Engineer: The surface this binder covers on the regulatory protein RecX, from Acetobacteraceae, is mostly helical, with nonpolar side chains lying among charged and polar ones. The design is a 64-residue minibinder that meets it with two helices.

The target sequence is: MTMTDAAGRARFTELVKLQTQGRRFLDRDQERKLLEEGLTRYGLTLDEAQGLLRGAAQEGDVAMEAELGASSRQLLRTLADRRNRVARDDFARAVAFYRARAGGALTDAEARRRVKRLMEELDLQPRPSGRILRTRRWYRAIDA

The starting binder is: NNAIKIKQLILKVGLQILLAILRSVKESEENPDEPGALSPEEIKIYKKMADKLMEILIEVAKLQ

Predicted starting complex, target first:
Amino acid sequence: MTMTDAAGRARFTELVKLQTQGRRFLDRDQERKLLEEGLTRYGLTLDEAQGLLRGAAQEGDVAMEAELGASSRQLLRTLADRRNRVARDDFARAVAFYRARAGGALTDAEARRRVKRLMEELDLQPRPSGRILRTRRWYRAIDA
Amino acid sequence: NNAIKIKQLILKVGLQILLAILRSVKESEENPDEPGALSPEEIKIYKKMADKLMEILIEVAKLQ
């Protein structure tokens, strides 16, 4: 072991703060790379690295994609009706929430694609919409 | 920073309240005959509260 446990934790926290400086959003790849460094270079357990990463991100108001995804899944499940369908307006609100939490890191199109993928993971369907002919065209237009 | 901590708390707690409201509505719509199920009028009010809370949480999430 090349450093003490307390020194390793402090140095990893500094790395996370530097790597997330000026950001509002940390994606899964960036998280994975930081966790790998915590394990391999700082002598941390995975639990320690995850806790420190989450703590530093929270202090810096940096949304983590993994956590945003988890909360968005909860929201989508609750918005879905008993036939596992999500209305157009509810989908739009979930997208607005996702994008707002991502702090400008995502375009509207990118946020829509990510929420659509969450719908697919949950086996949720779009609710047909339209005044005269109710269709799912609004949802199929999202490029996922 | 206290402002960031307050923002994160509002988002966390607000989301849990939103989910609780939506779950109550969903359960009442699925099981309208259960004791304690929301009436149709209560469901309408709860849905309105959920819409407003969602709008508030979106605006809070935008704060820097």

How do they fit together?

Analyst: Binder helix 1 runs from target Asp61 past Leu75 and Thr78 to Arg82, while helix 2 lies against the target from Arg93 to Arg101. These structures and all binding effects are model predictions, so experiments might show something different. Each variant is compared with the template, meaning the best design so far.

Engineer: Binder Leu22, in helix 1, rests against target Thr78 and Leu79. What does Leu22 to Phe do?

Analyst: It is predicted to weaken binding. The ring keeps both neighbours and adds target Leu75, and a backbone hydrogen bond appears between binder Glu29 and target Arg82. These added contacts do not explain the decline. The template keeps Leu22.

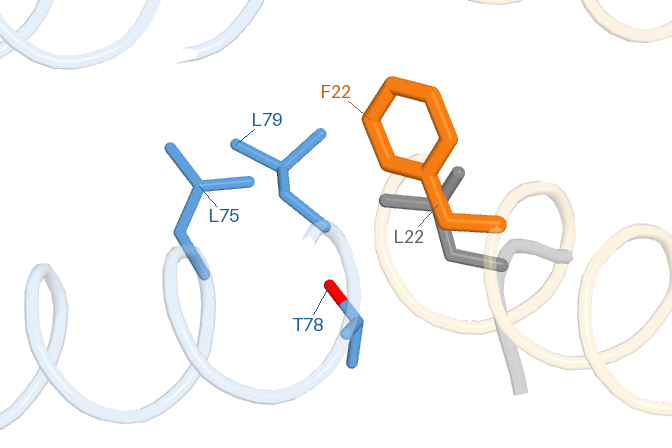
Leu22 to Phe beside target Leu75, Thr78 and Leu79, with the old side chain gray, the new one orange and target residues blue. In every panel, a dashed line is a polar contact in that particular model; the text follows the consensus of the predictions, so the two can differ.

Engineer: Further along helix 1, Lys26 hydrogen bonds to the target backbone at Arg77 and Ala80. What about Lys26 to Glu?

Analyst: That mutation is predicted to be severely damaging, and no reliable bound arrangement emerges. Lysine can donate hydrogen bonds to backbone carbonyl oxygens. Glutamate cannot, and its negative charge probably sits poorly beside them.

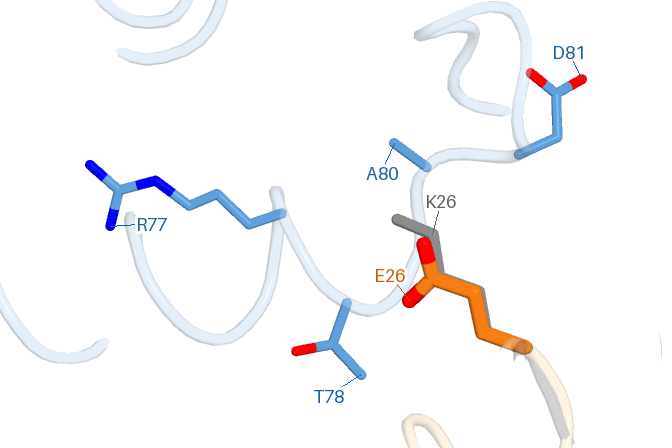
Lys26 to Glu, laid onto the template's pose, near target Arg77, Thr78, Ala80 and Asp81.

Engineer: And Lys26 to Tyr, facing that same backbone?

Analyst: Binding is predicted to weaken greatly, with the binder's placement left uncertain. Tyrosine has a donor group, but it is uncharged, and its rigid ring may hold the hydroxyl away from the carbonyls.

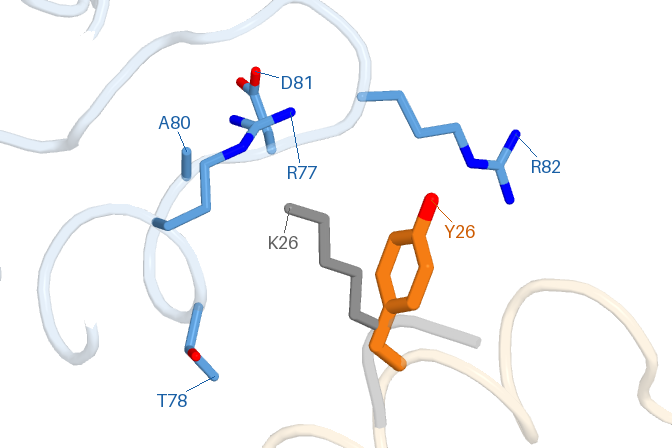
Lys26 to Tyr with target Arg77, Thr78, Ala80, Asp81 and Arg82.

Engineer: How does Lys26 to Arg fare there?

Analyst: It is predicted to be tolerated, with essentially no change. Arginine keeps the hydrogen bond to target Arg77, though not the one to Ala80. A long, positively charged donor seems to be what this spot needs. With no gain, Lys26 stays.

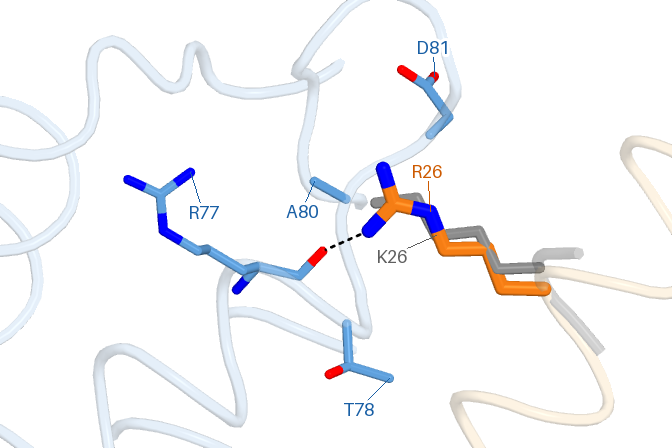
Lys26 to Arg with target Arg77, Thr78, Ala80 and Asp81.

Engineer: What about Lys26 to Val?

Analyst: Valine is predicted to be highly damaging, and the complex cannot be modelled with confidence. Its short, nonpolar side chain offers neither charge nor a donor, which fits the same interpretation.

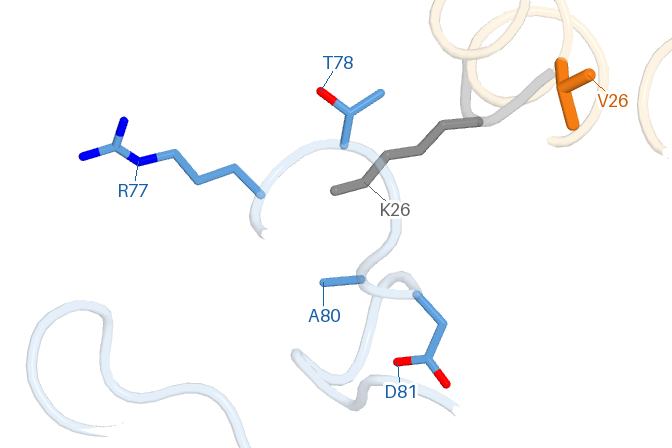
Lys26 to Val, superimposed on the template's pose, near target Arg77, Thr78, Ala80 and Asp81.

Engineer: In binder helix 2, Leu57 only grazes target Phe97. What happens with Leu57 to Gly?

Analyst: It is predicted to weaken binding sharply, leaving no dependable pose. So slight a contact hardly accounts for that. Glycine favors helices poorly and removes the whole side chain, so the likely cost is to the binder's own structure.

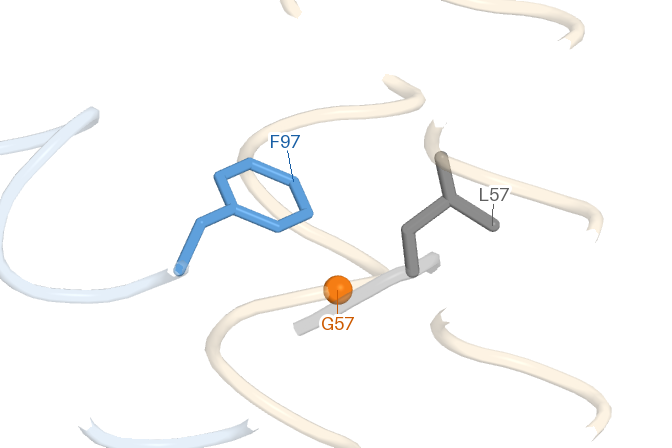
Leu57 to Gly beside target Phe97.

Engineer: Binder Leu19, in helix 1, sits against target Gln74, Leu75 and Thr78. What does Leu19 to Trp give?

Analyst: This variant is predicted to be very damaging, and its position on the target is unresolved. Tryptophan's fused rings may be too large for the space between the binder and target helices.

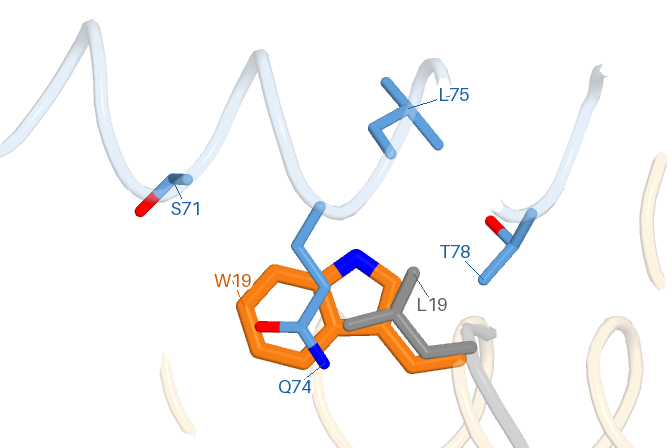
Leu19 to Trp among target Ser71, Gln74, Leu75 and Thr78.

Engineer: Near the end of binder helix 2, Lys62 brushes target Ala100. How about Lys62 to Gln?

Analyst: The mutation is predicted to weaken binding. Glutamine makes the same faint contact, while elsewhere binder Gln8 loses its hydrogen bond to target Asp61. Removing the charge might shift how the binder sits, but the local contacts offer no clear cause.

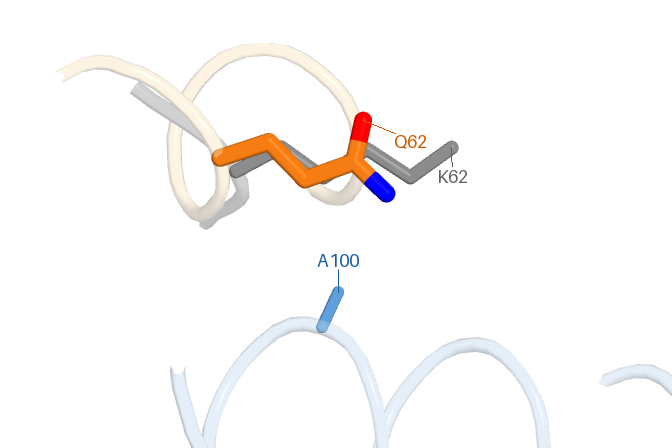
Lys62 to Gln next to target Ala100.

Engineer: Back at binder Leu19, against target Gln74, Leu75 and Thr78, what does Leu19 to Phe do?

Analyst: Phenylalanine is predicted to be tolerated, leaving binding about level. It touches the same target residues as leucine. The site apparently has room for a single ring, unlike tryptophan's larger system, but gains nothing from it. Leu19 remains.

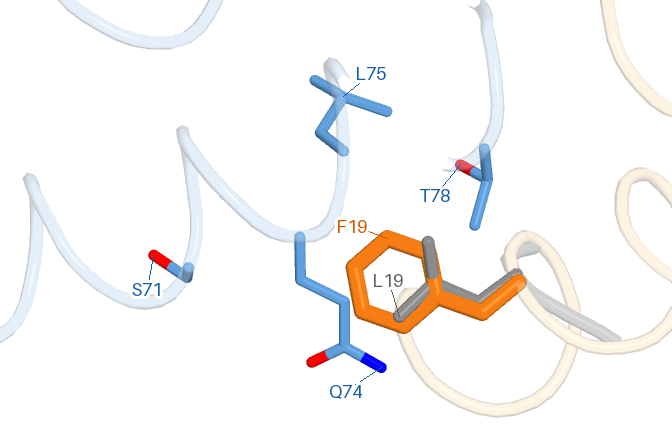
Leu19 to Phe among target Ser71, Gln74, Leu75 and Thr78.

Engineer: Met54, in binder helix 2, lies against target Leu75 and Arg93. What follows from Met54 to Lys?

Analyst: Binding is predicted to weaken drastically, with no trustworthy arrangement of the two proteins. Lysine resembles methionine in length, but it would put a positive charge beside a nonpolar leucine and a positive arginine, which probably suits neither.

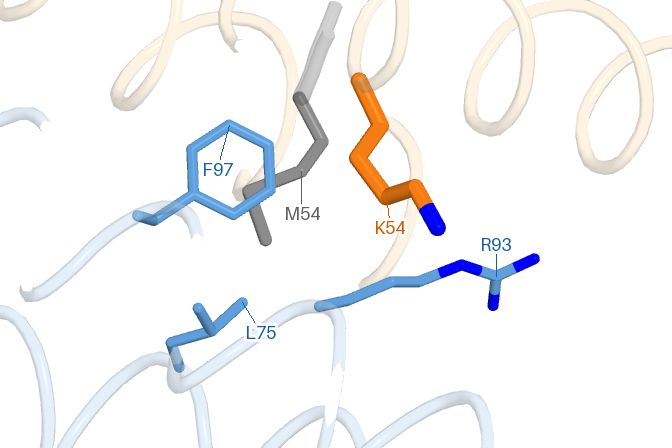
Met54 to Lys with target Leu75, Arg93 and Phe97.

Engineer: On the same binder helix, Ala61 meets target Ala100 and Arg101. What about Ala61 to Ile?

Analyst: It is predicted to be damaging. The pose is too uncertain to assign new contacts. Alanine lets helices approach closely, and a larger, branched side chain may hold them apart.

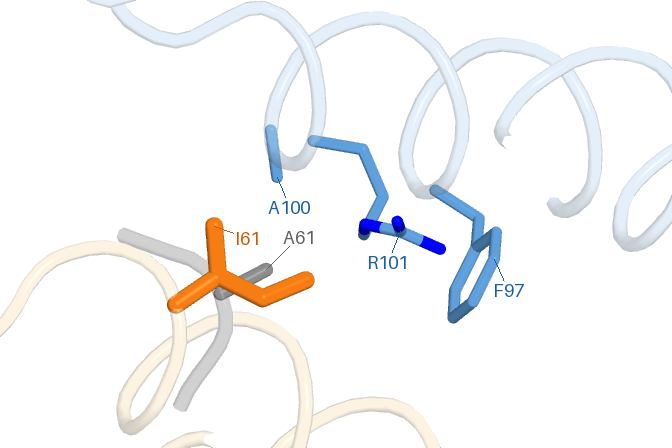
Ala61 to Ile near target Phe97, Ala100 and Arg101.

Engineer: Next door is binder Lys62, with its light touch on target Ala100. How does Lys62 to Phe fare?

Analyst: That is predicted to be severely damaging, and the binder finds no convincing placement. Both glutamine and phenylalanine remove a positive charge, so the charge may matter, and a bulky nonpolar ring may add a further penalty. The original contact alone does not explain it.

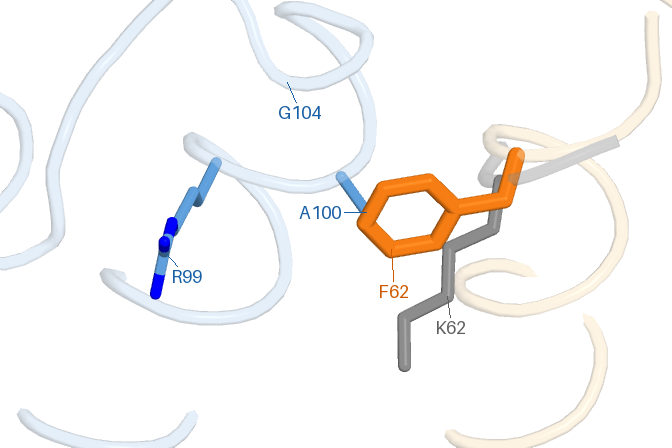
Lys62 to Phe near target Arg99, Ala100 and Gly104.

Engineer: Returning to binder Leu22, on target Thr78 and Leu79, what does Leu22 to Trp do?

Analyst: Tryptophan is predicted to weaken binding. It keeps target Leu79 but loses Thr78, and binder Met54 comes away from target Arg93. Since phenylalanine also falls short here, leucine's smaller, nonaromatic shape seems the better fit.

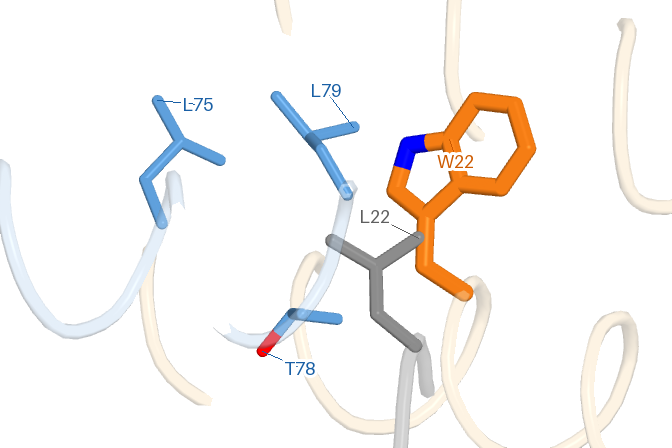
Leu22 to Trp beside target Leu75, Thr78 and Leu79.

Engineer: And Ala61 to Val, where the binder's alanine meets target Ala100 and Arg101?

Analyst: This mutation is predicted to be damaging. Valine keeps both neighbours, but binder Met54 loses contact with target Arg93. Binder Lys7 also moves away from the like charge of target Arg24, which by itself should help. These distant changes suggest that extra bulk at position 61 shifts the binder, consistent with the isoleucine result.

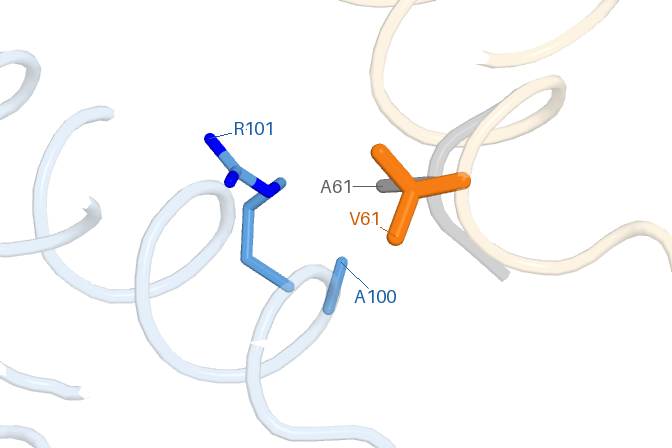
Ala61 to Val against target Ala100 and Arg101.

Engineer: Leu18, in binder helix 1, makes only glancing contact with target Leu75. What about Leu18 to Arg?

Analyst: It is predicted to weaken binding greatly, and no reliable complex results. Arginine may bring charge into the nonpolar patch around target Leu75 and Leu79, or disturb the binder's own packing. A marginal contact does not mean a position is free to change.

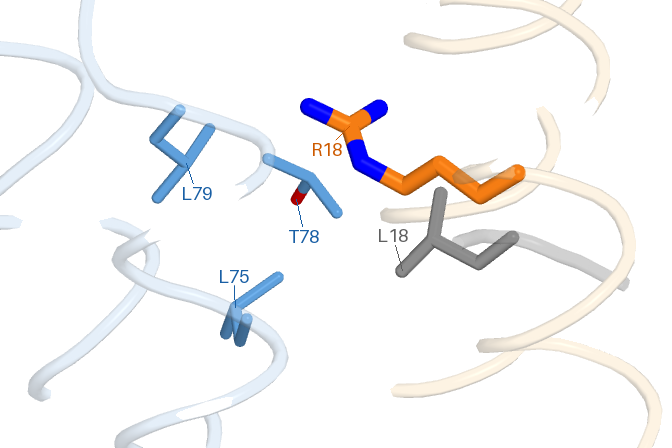
Leu18 to Arg near target Leu75, Thr78 and Leu79.

Engineer: One helical turn earlier, binder Leu15 rests on target Ser71. What does Leu15 to Phe give?

Analyst: It is predicted to strengthen binding. The ring keeps target Ser71 and reaches Leu75 and Phe97, although binder Met54 loses its contact with target Arg93. Phenylalanine probably covers nonpolar surface that leucine cannot reach, bridging the target's helices. This variant becomes the template.

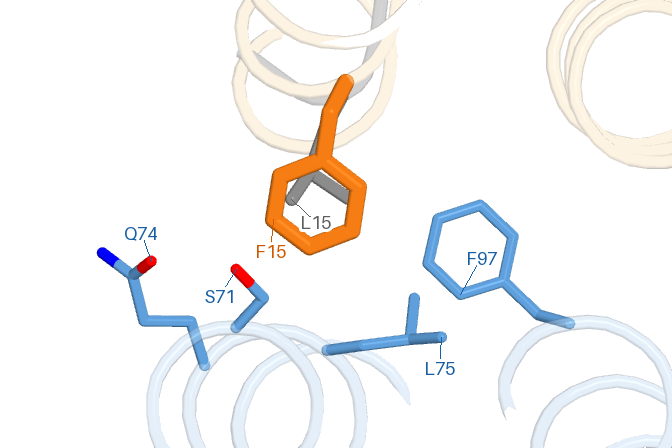
Leu15 to Phe with target Ser71, Gln74, Leu75 and Phe97.

Engineer: In that template, Arg23 of binder helix 1 leans on target Thr78. How about Arg23 to Lys?

Analyst: The swap is predicted to be tolerated, with little difference either way. Lysine makes no consistent contact with the target, suggesting that the arginine's contact contributes little. The template keeps Arg23.

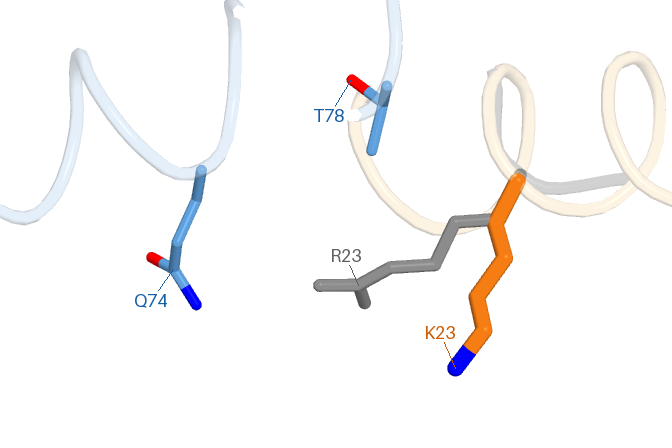
Arg23 to Lys near target Gln74 and Thr78.

Engineer: Asp51, in binder helix 2, forms a salt bridge with target Arg93. What happens with Asp51 to Tyr?

Analyst: Tyrosine is predicted to be advantageous. It lies against target Arg93 and hydrogen bonds to target Asp90, and binder Met54 regains its contact with Arg93. An exposed salt bridge competes with water, so ring packing plus a hydrogen bond plausibly outweighs it. Tyr51 joins Phe15 in the template.

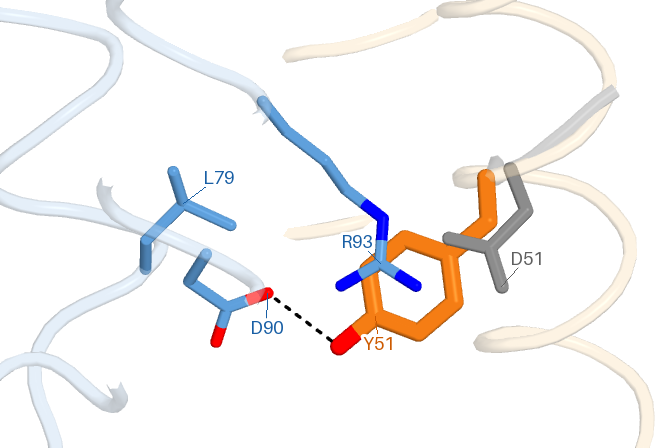
Asp51 to Tyr with target Leu79, Asp90 and Arg93.

Engineer: Binder Leu63, in the loop after helix 2, just skims target Arg24 and Asp61. What does Leu63 to Ile do?

Analyst: It is predicted to be tolerated, with binding effectively unchanged. Isoleucine retains only a faint contact with target Asp61. This peripheral position probably makes little distinction between such similar side chains, and Leu63 stays.

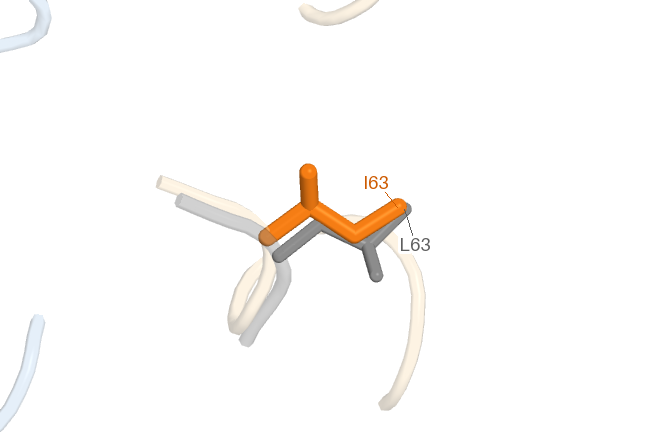
Leu63 to Ile, with no target residue close enough to be drawn.

Engineer: Which design comes out best overall?

Analyst: The one carrying Leu15 to Phe and Asp51 to Tyr. Together they are predicted to strengthen binding greatly over the start, and the interface is modelled with confidence.

Its sequence is: NNAIKIKQLILKVGFQILLAILRSVKESEENPDEPGALSPEEIKIYKKMAYKLMEILIEVAKLQ

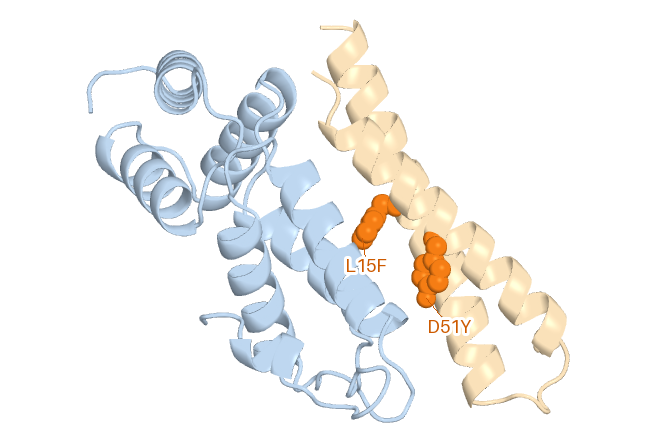
The whole final complex, with the target pale blue, the binder pale orange and the changed side chains, Phe15 and Tyr51, as orange spheres.

Engineer: So what does this target want from a binder?

Analyst: The predictions favor a nonpolar centre with aromatic rings in particular places: binder Phe15 reaching target Leu75 and Phe97, and binder Tyr51 lying on target Arg93 while bonding to Asp90. Around them, the binder does best with leucine or phenylalanine at 19, leucine at 22, methionine at 54 and a small alanine at 61. Position 26 calls for a long, positive donor, lysine or arginine, directed at the target backbone. Binder Lys7 and Gln8 engage target Asp61, and binder Ile58 covers target Ala96, Phe97 and Ala100, though no variant tests those positions.

The predictions argue against tryptophan at binder position 19, aromatic rings at 22, branched bulk at 61, and positive charge at 18 or 54. They also favor keeping the charge at 26 and retaining Leu57 and Lys62, whose importance is easy to miss from their modest contacts with the target.